The target is a terminal repeat-encoded protein from Caudoviricetes, or possibly one domain of it: MKNVKNLKNWLKRNDYDFEEYNTPDGCGSTLKGIIIHNIEFATENDELVALFPDGDYEHMTNRQAYNFIRKNI

The starting binder is an antibody Fv: VH: QVQLVQSGAEVKKPGASVKVSCKASGYTFTDYFMEWVRQAPRQGLEWMGEIDPYDGDKRLNQKFKDRVTMTRDTSTSTVYMELSSLRSEDTAVYYCARDNYEFPFDYWGQGTLVTVSS VL: DIVMTQTPLSLSVTPGQPASISCRSSQSLKRPYLDVELYWYLHKPGQPPQLLIYEVSNRFSGVPDRFSGSGSGTDFTLKISRVEAEDVGVYYCMQDVKGDLTFGGGTKVEIK

Structure prediction before any mutation:
């Protein structure tokens, strides 16, 4: 979950608007994520995963996510 | 202008530890990741890991993760890399380099020679 | 980890002639939504490494236009259209697509 926490902190210090969620998954844990520009960022296996509006996804490091967001959002 | 200045050369015995410093200037220290890369004699470049100076969060090469500690001091704009349980194959020049998210390793320190010999 | 294989290991070039350096990855570096994170660095004697090419084909600031990068998938190339004395050194490709960052083994360029 630190990858999403770090993404949130990076988005805040760079003045991006975003939504966040922290939802019970029904299995005794919580799903944490960020939604920005209709792209959802969550954690999978200690990496970020970006879910795109077309239903596809891509795994990213935090550095890769920051660069993607800077270029495209 | 961006500048990364590293601590001086070190000679160590096997089993000891070494701590290399990298002082940054000319930019906002906490805005960019700092990377560590080494080069053994007649060898190529090997990535050791990175630290986010903002909060001290790290990502380490799995090869080194049990022997490497990376820290930073925001008051002096300095990153440290400590390698423990030194072996002769750890003899190398150790570099710090800045990671501007689009331009990884855009500026490098001058390198620190660490020699491990009995 | 992705293994990066460079060829040739060394290159001896007459000044003013072209040079070509190949970098092959053990896995495709193609990304559906991200730019391909393939980079070229030059390590001149007595200096720290310097960035030449980012994201396959883009020259970093201050890099002369005689340097060009190309490629896709698993095969990437750095070309120097006219080698100059200042171009002597070891050239490295690097990937940051997946897992730990890895460098190629290097290609030494010399003047003959």
């Amino acid at each position: 979950m630190k990858n999403v926490k770090n993404l949130k902190n990076w988005l805040k210090r760079n003045d991006y608007d975003f939504e966040e969620y922290n939802t019970p998954d029904g299995c005794g844990s919580t799903l944490k994520g960020i939604i920005i520009h209709n792209i959802e960022f969550a954690t999978e296996n200690d990496e970020l995963v970006a879910l795109f509006p077309d239903g596809d996804y891509e795994h990213m490091t935090n550095r890769q996510a920051y660069n993607f967001i800077r270029k495209n959002i | 202008q961006v500048q990364l200045v590293q601590s001086g050369a070190e000679v160590k015995k096997p089993g000891a530890s070494v701590k290399v410093s990298c002082k940054a200037s000319g930019y906002t220290f906490t805005d960019y990741f700092m990377e560590w890369v080494r080069q053994a004699p007649r060898q190529g470049l090997e990535w050791m890991g990175e630290i986010d100076p903002y909060d001290g969060d790290k990502r380490l090469n799995q090869k080194f993760k049990d022997r490497v500690t990376m820290t930073r001091d925001t008051s002096t704009s300095t990153v440290y890399m400590e390698l423990s349980s030194l072996r002769s194959e750890d003899t190398a020049v150790y570099y710090c380099a800045r990671d501007n998210y689009e331009f990884p390793f855009d500026y490098w320190g001058q390198g620190t020679l660490v020699t491990v010999s009995s | 980890d992705i293994v990066m294989t460079q060829t040739p290991l060394s290159l001896s070039v007459t000044p003013g002639q072209p040079a070509s350096i190949s970098c092959r990855s053990s896995q495709s570096l193609k990304r559906p939504y991200l730019d391909v994170e393939l980079y070229w660095y030059l390590h001149k004697p007595g200096q720290p490494p310097q960035l030449l090419i980012y994201e396959v084909s883009n020259r970093f600031s201050g890099v002369p236009d005689r340097f060009s990068g190309s490629g896709s998938g698993t095969d990437f190339t750095l070309k120097i259209s006219r080698v100059e004395a200042e171009d002597v050194g070891v050239y490295y490709c690097m990937q940051d697509v997946k897992g730990d960052l890895t460098f190629g083994g290097g290609t030494k360029v010399e003047i003959k």

The site includes a helix bearing R63, Q64, Y66, N67, R70 and K71, an N-terminal helix from K2 to R13, and a strand region with acidic D54, D56 and E58. Binder residues are marked heavy or light and numbered sequentially along each chain; unmarked residues are the target's.

All structures and changes in binding here are computed, and none has been measured. Each mutant is compared with the parent, the best design so far.

## Mutant 1: light R31Y, light E55A

Light R31 forms a salt bridge with E58 and hydrogen-bonds to the H59 backbone, while light E55 pairs with K71. Is binding preserved?

Result: No, predicted binding is greatly reduced. The mutant cannot be placed reliably on the target, so its contacts are unknown. Removing both charge pairs is a plausible cause.

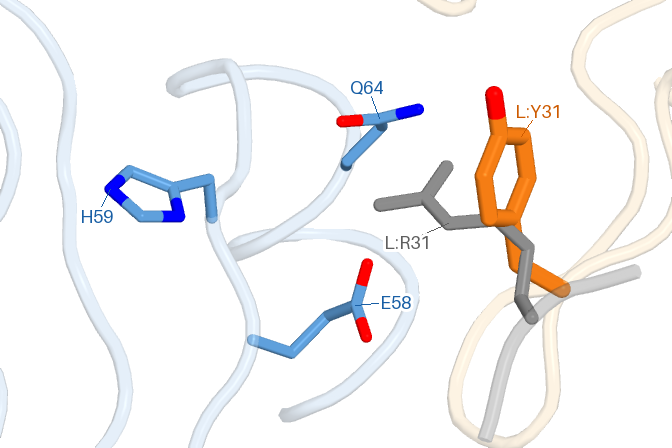
Light R31Y is shown with the old side chain gray, the new one orange, and target E58, H59 and Q64 blue. Dashes in these pictures mark polar contacts in a single prediction; the text follows the consensus of the predictions, so the two can differ.

## Mutant 2: light R31H, light D35E

Light R31 holds E58 and H59, and light D35 pairs with K71. One colleague expects poorer binding and another better; what is your opinion?

Result: Poorer binding is predicted. Light E35 keeps its salt bridge, but light H31 merely rests against E58. Histidine, shorter and mostly uncharged, is the likelier culprit, although heavy-chain contacts also shift.

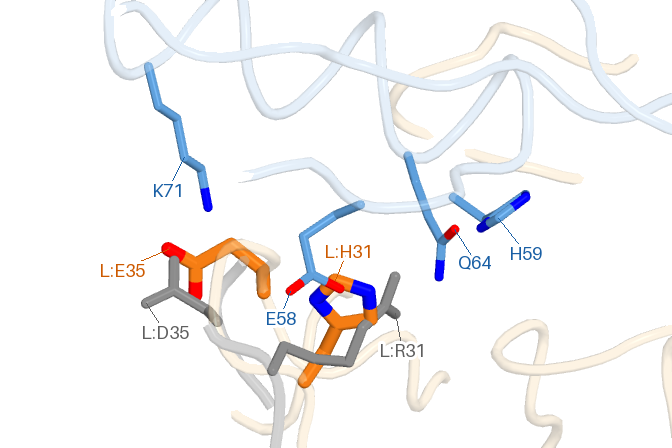
Light R31H and light D35E are shown with target E58, H59, Q64 and K71.

## Mutant 3: light Y33W, light D35W

Light Y33 lies against F52, D56 and E58 and hydrogen-bonds to D54; light D35 pairs with K71. Should these edits go into affinity maturation?

Result: No, they are predicted to undermine binding. Light W33 bonds to D56 instead of D54, and the loop loses backbone bonds to E58. Light W35 touches K71 without balancing its charge. Bulk seems a poor exchange for these polar contacts.

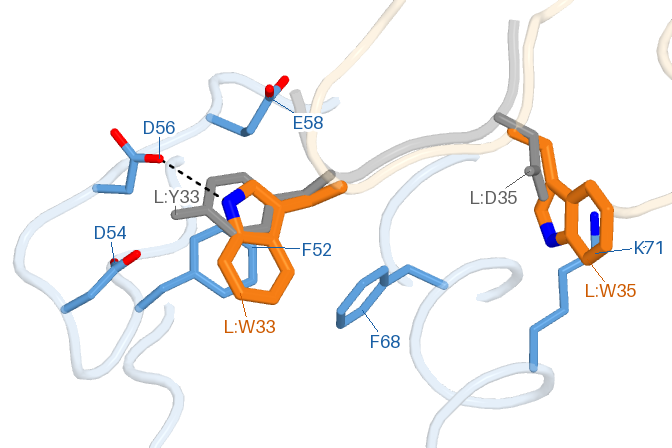
Light Y33W and light D35W are shown with target F52, D54, D56, E58 and K71.

## Mutant 4: heavy R59N, light V97N

Heavy R59 grazes T61, and the light V97 backbone bonds to Q64. What would you expect these edits to do to binding, if anything?

Result: Probably nothing, as predicted binding is about equal, and the parent stays. Heavy N59 makes no lasting contact. Light N97 keeps the Q64 bond, presumably because it needs only the backbone.

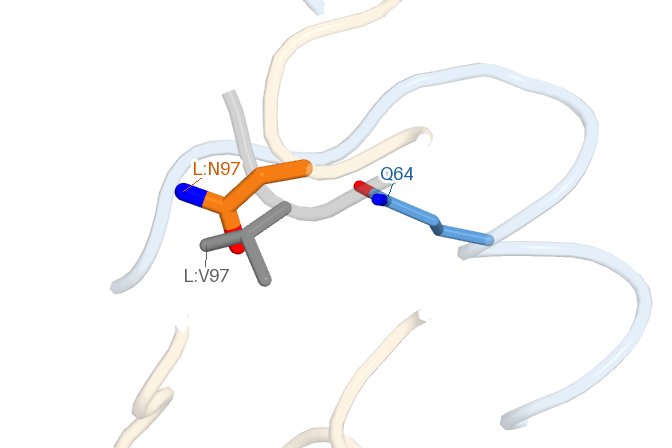
Light V97N is shown with target Q64.

## Mutant 5: heavy D55S, heavy K58T

Heavy D55 brushes N6, and heavy K58 has no stable contact. Which word fits this mutant's binding, stronger or weaker?

Result: Stronger, by prediction, and this becomes the parent. Heavy S55 still brushes N6, heavy T58 stays clear, and heavy E102 stops resting on K71. The contacts do not explain the gain, and neither edit can be credited alone.

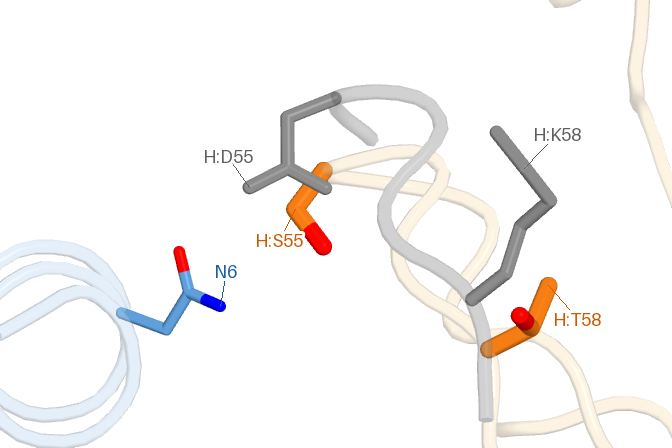
Heavy D55S and heavy K58T are shown with target N6.

## Mutant 6: heavy E102Q, heavy P104I

In this parent, heavy E102 only grazes N67, and heavy P104 makes no lasting contact. Does binding survive these edits?

Result: It is predicted to improve, and both edits are carried forward. Heavy Q102 settles against K71, heavy I104 brushes R63, and heavy N100 gains hydrogen bonds to R70. Together the edits may let this loop sit better along the helix.

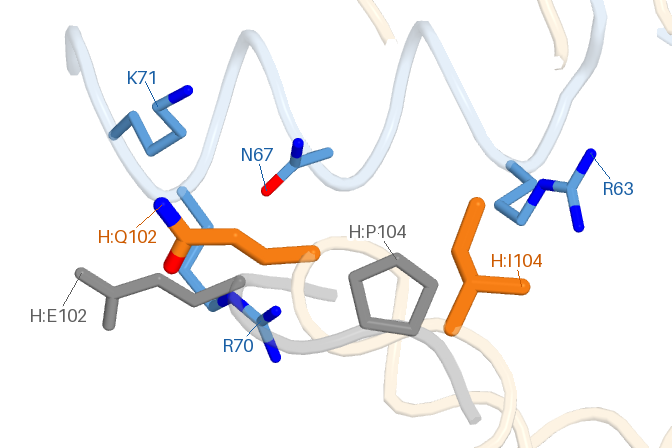
Heavy E102Q and heavy P104I are shown with target R63, N67, R70 and K71.

## Mutant 7: light Y33P, light G99D

Light Y33 bonds to D54 and, through its backbone, E58; light G99 skims T61 and Q64. Colleagues disagree over whether binding will rise or fall; what do you think?

Result: It is predicted to fall sharply. Light P33 touches F52, E58 and F68 but loses those bonds, and light D99 has no stable contact. Proline lacks both a hydroxyl and a backbone NH, which may unsettle the loop.

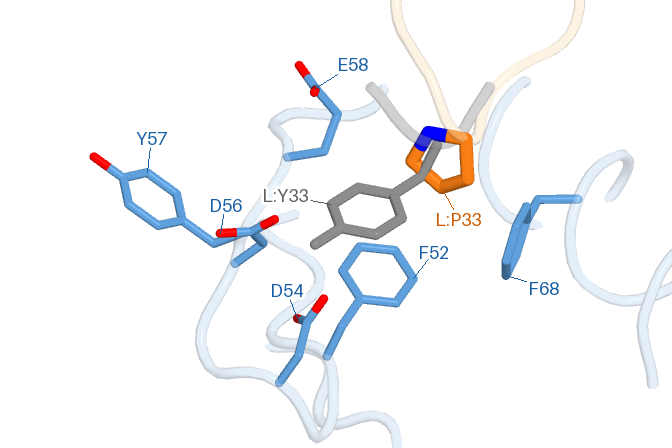
Light Y33P is shown with target F52, D54, E58 and F68.

## Mutant 8: heavy Q102K, light L34H

Heavy Q102 rests on K71, and light L34 nestles among E58, M60, Q64 and F68. Do these edits belong in a maturation round?

Result: They are optional, since predicted binding is about unchanged; the parent stays. Light H34 keeps M60 and F68 and hydrogen-bonds to E58, while heavy K102 hardly reaches K71. New heavy-chain contacts with T61, R63 and N67 may offset lost bonds to R70 and W10.

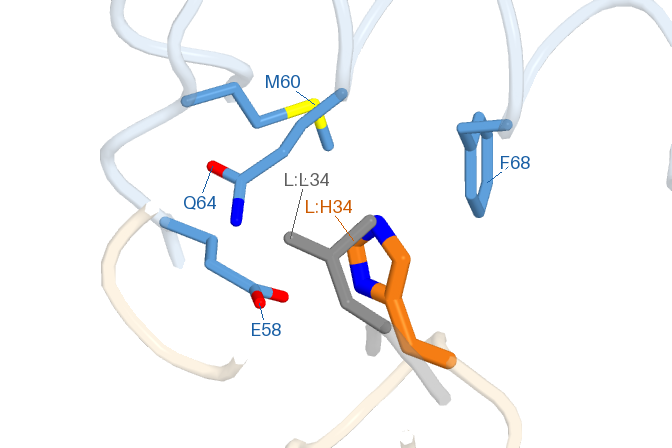
Light L34H is shown with target E58, M60, Q64 and F68.

## Mutant 9: heavy F33L, heavy D99K

Heavy F33 lies against R63 and Y66, and heavy D99 forms a salt bridge with R63. What effect on binding, if any, do you expect?

Result: A large weakening is predicted. Heavy L33 loses Y66, and heavy K99 puts a positive charge beside R63. Repulsion probably contributes, though the edits are not tested separately.

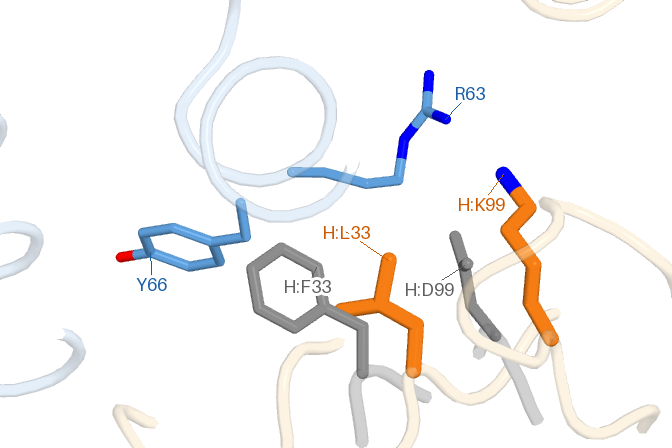
Heavy F33L and heavy D99K are shown with target R63 and Y66.

## Mutant 10: heavy D57P, heavy N100H

Heavy D57 pairs with K2 and bonds to N6; heavy N100 bonds to R70. Is binding stronger or weaker?

Result: Weaker, as modelled. Heavy P57 only grazes N6, and heavy H100 only grazes R70. Losing polar anchors on both helices is the likely cost.

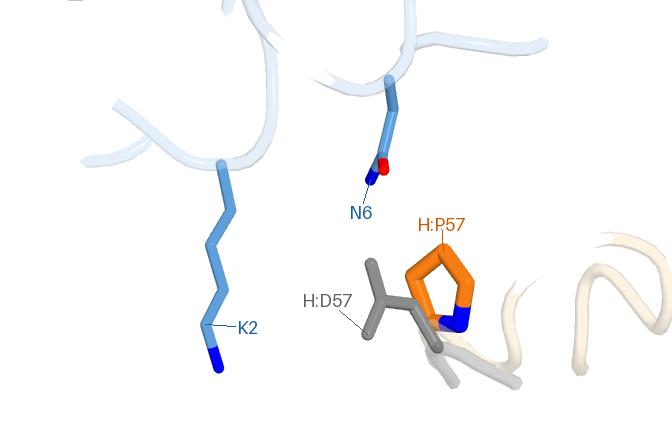
Heavy D57P is shown with target K2 and N6.

## Mutant 11: heavy Y101Q, light L101I

Heavy Y101 hydrogen-bonds to W10 and spreads across R63, Y66, N67 and R70; light L101 brushes R63. Is binding maintained?

Result: No, predicted binding drops. Heavy Q101 has just Y66 and a backbone bond to R63, and light I101 makes no lasting contact. Glutamine probably cannot cover the surface that the ring does.

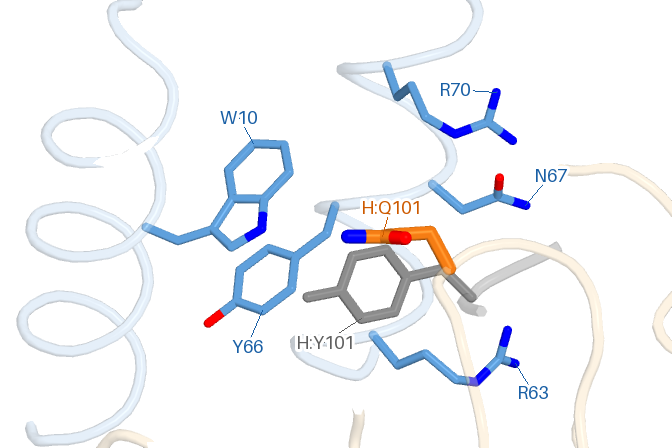
Heavy Y101Q is shown with target W10, R63, Y66, N67 and R70.

## Mutant 12: heavy D52Y, light E55W

Heavy D52 skims Y66, and light E55 pairs with K71. A colleague asks how this mutant compares with the parent; what do you say?

Result: It is predicted to bind far more poorly. Heavy Y52 only brushes W10, R13 and Y66, while light W55 lies on N67 and K71 with no salt bridge. Heavy N100 also loses its R70 bonds, suggesting that the added bulk disturbs the fit.

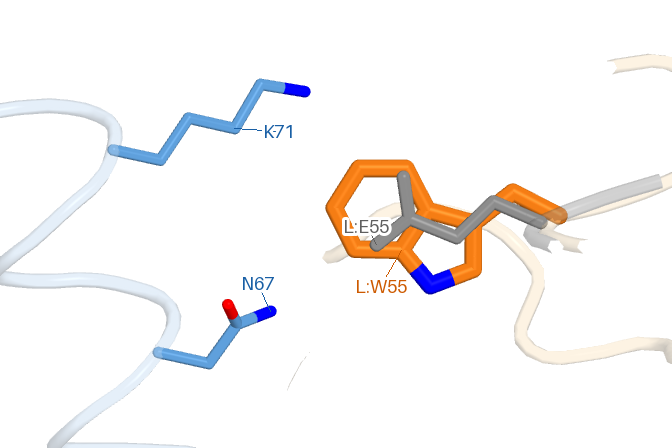
Light E55W is shown with target N67 and K71.

## Mutant 13: heavy S55L, heavy D99S

Heavy S55 grazes N6, and heavy D99 pairs with R63. Would you take these edits into affinity maturation?

Result: No, they lower predicted binding. Heavy L55 gains contact with N6 and N9, but heavy S99 lets go of R63, and bonds to R70 and W10 disappear. Removing this acid may be costly even without introducing repulsion.

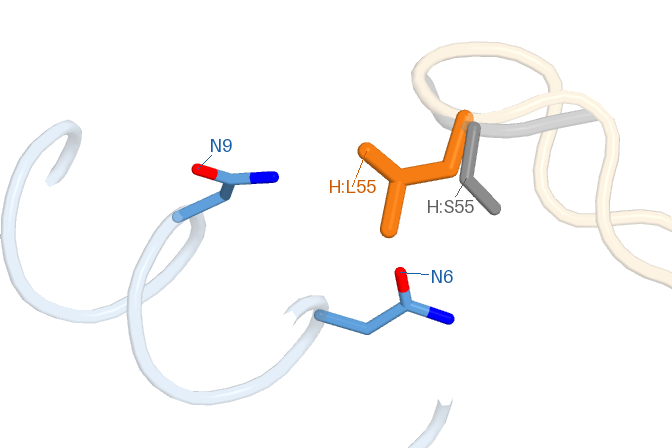
Heavy S55L is shown with target N6 and N9.

## Mutant 14: heavy Y101E, light P32R

Heavy Y101 spans W10 and the R63 helix, and light P32 rests on E58. How, if at all, should binding change?

Result: Hardly at all in the prediction, so the parent stays. Heavy E101 keeps the W10 bond and pairs with R70, while light R32 pairs with D56. These salt bridges may compensate for the missing ring and for those lost from heavy D57 and heavy D99.

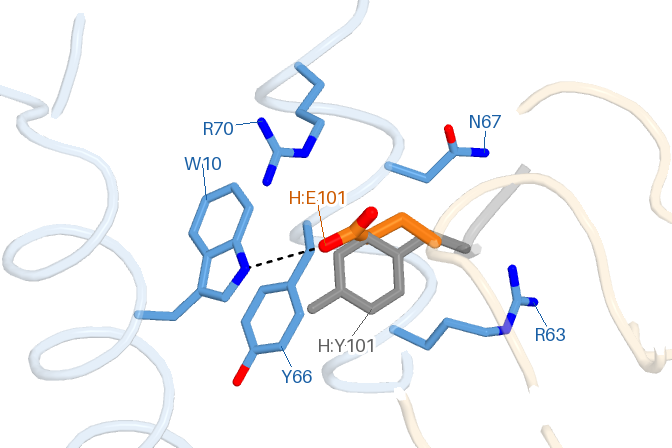
Heavy Y101E is shown with target W10, R63, Y66, N67 and R70.

## Mutant 15: heavy D52L, light D96L

Heavy D52 brushes Y66; light D96 pairs with R63 and has a backbone bond to Q64. Would you pick stronger or weaker?

Result: Much weaker, by prediction. Heavy L52 has no stable contact, and light L96 touches R63 with neither polar interaction. Leucine probably leaves the arginine's charge less well balanced. Heavy D52 may matter too, as both mutants replacing it fare very poorly.

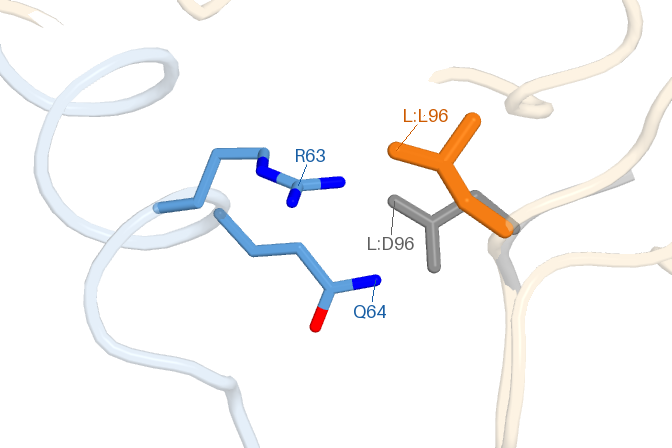
Light D96L is shown with target R63 and Q64.

## Mutant 16: heavy Y101R, light G99Y

Heavy Y101 contacts W10, R63, Y66, N67 and R70; light G99 skims T61 and Q64. Is binding retained?

Result: No, it is predicted to fall steeply. Heavy R101 holds only R70, and light Y99 makes no lasting contact. A positive side chain seems ill suited to this basic helix, where glutamate finds a partner.

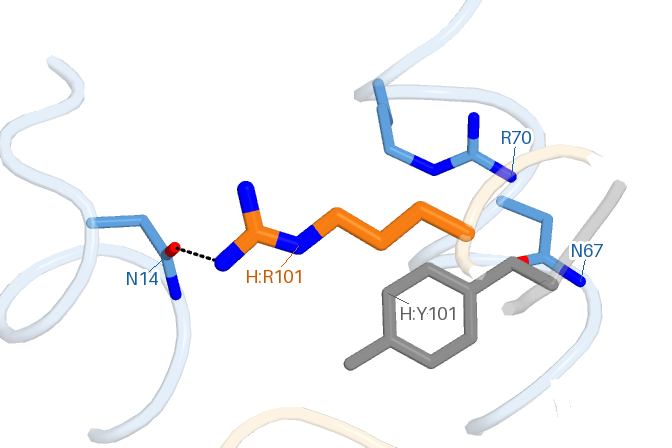
Heavy Y101R is shown with target N14, N67 and R70, with the old binder laid onto the new pose.

## What the target wants

The best design is mutant 6, carrying heavy D55S, K58T, E102Q and P104I: VH: QVQLVQSGAEVKKPGASVKVSCKASGYTFTDYFMEWVRQAPRQGLEWMGEIDPYSGDTRLNQKFKDRVTMTRDTSTSTVYMELSSLRSEDTAVYYCARDNYQFIFDYWGQGTLVTVSS VL: DIVMTQTPLSLSVTPGQPASISCRSSQSLKRPYLDVELYWYLHKPGQPPQLLIYEVSNRFSGVPDRFSGSGSGTDFTLKISRVEAEDVGVYYCMQDVKGDLTFGGGTKVEIK

It is predicted to bind far better than the start, with moderate confidence in the modelled interface.

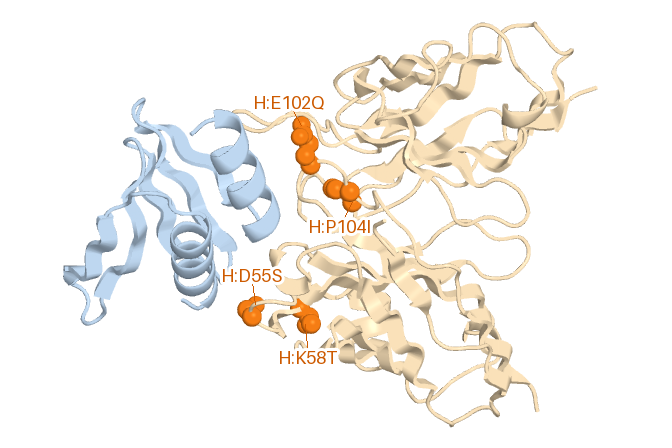
The whole final complex is shown with the target pale blue, the binder pale orange, and side chains that differ from the start as orange spheres.

Because the edits come in pairs, lessons about single positions are inferences. The predictions favor acids facing the target's basic residues: heavy D99 and light D96 at R63, joined by heavy E35 and heavy E50; light D35 and light E55 at K71; and heavy D57 at K2. They also favor a broad ring at heavy 101, with heavy N100 bonding to R70 and glutamine and isoleucine together at heavy 102 and 104. Glutamate at heavy 101 is tolerated alongside light P32R.

At the acidic strand, they favor arginine at light 31, tyrosine at light 33, and a side chain at light 34 that covers M60 and F68. They argue against adding positive charge at heavy 99 or 101, placing proline at hydrogen-bonding positions, and trading salt bridges for hydrophobic bulk.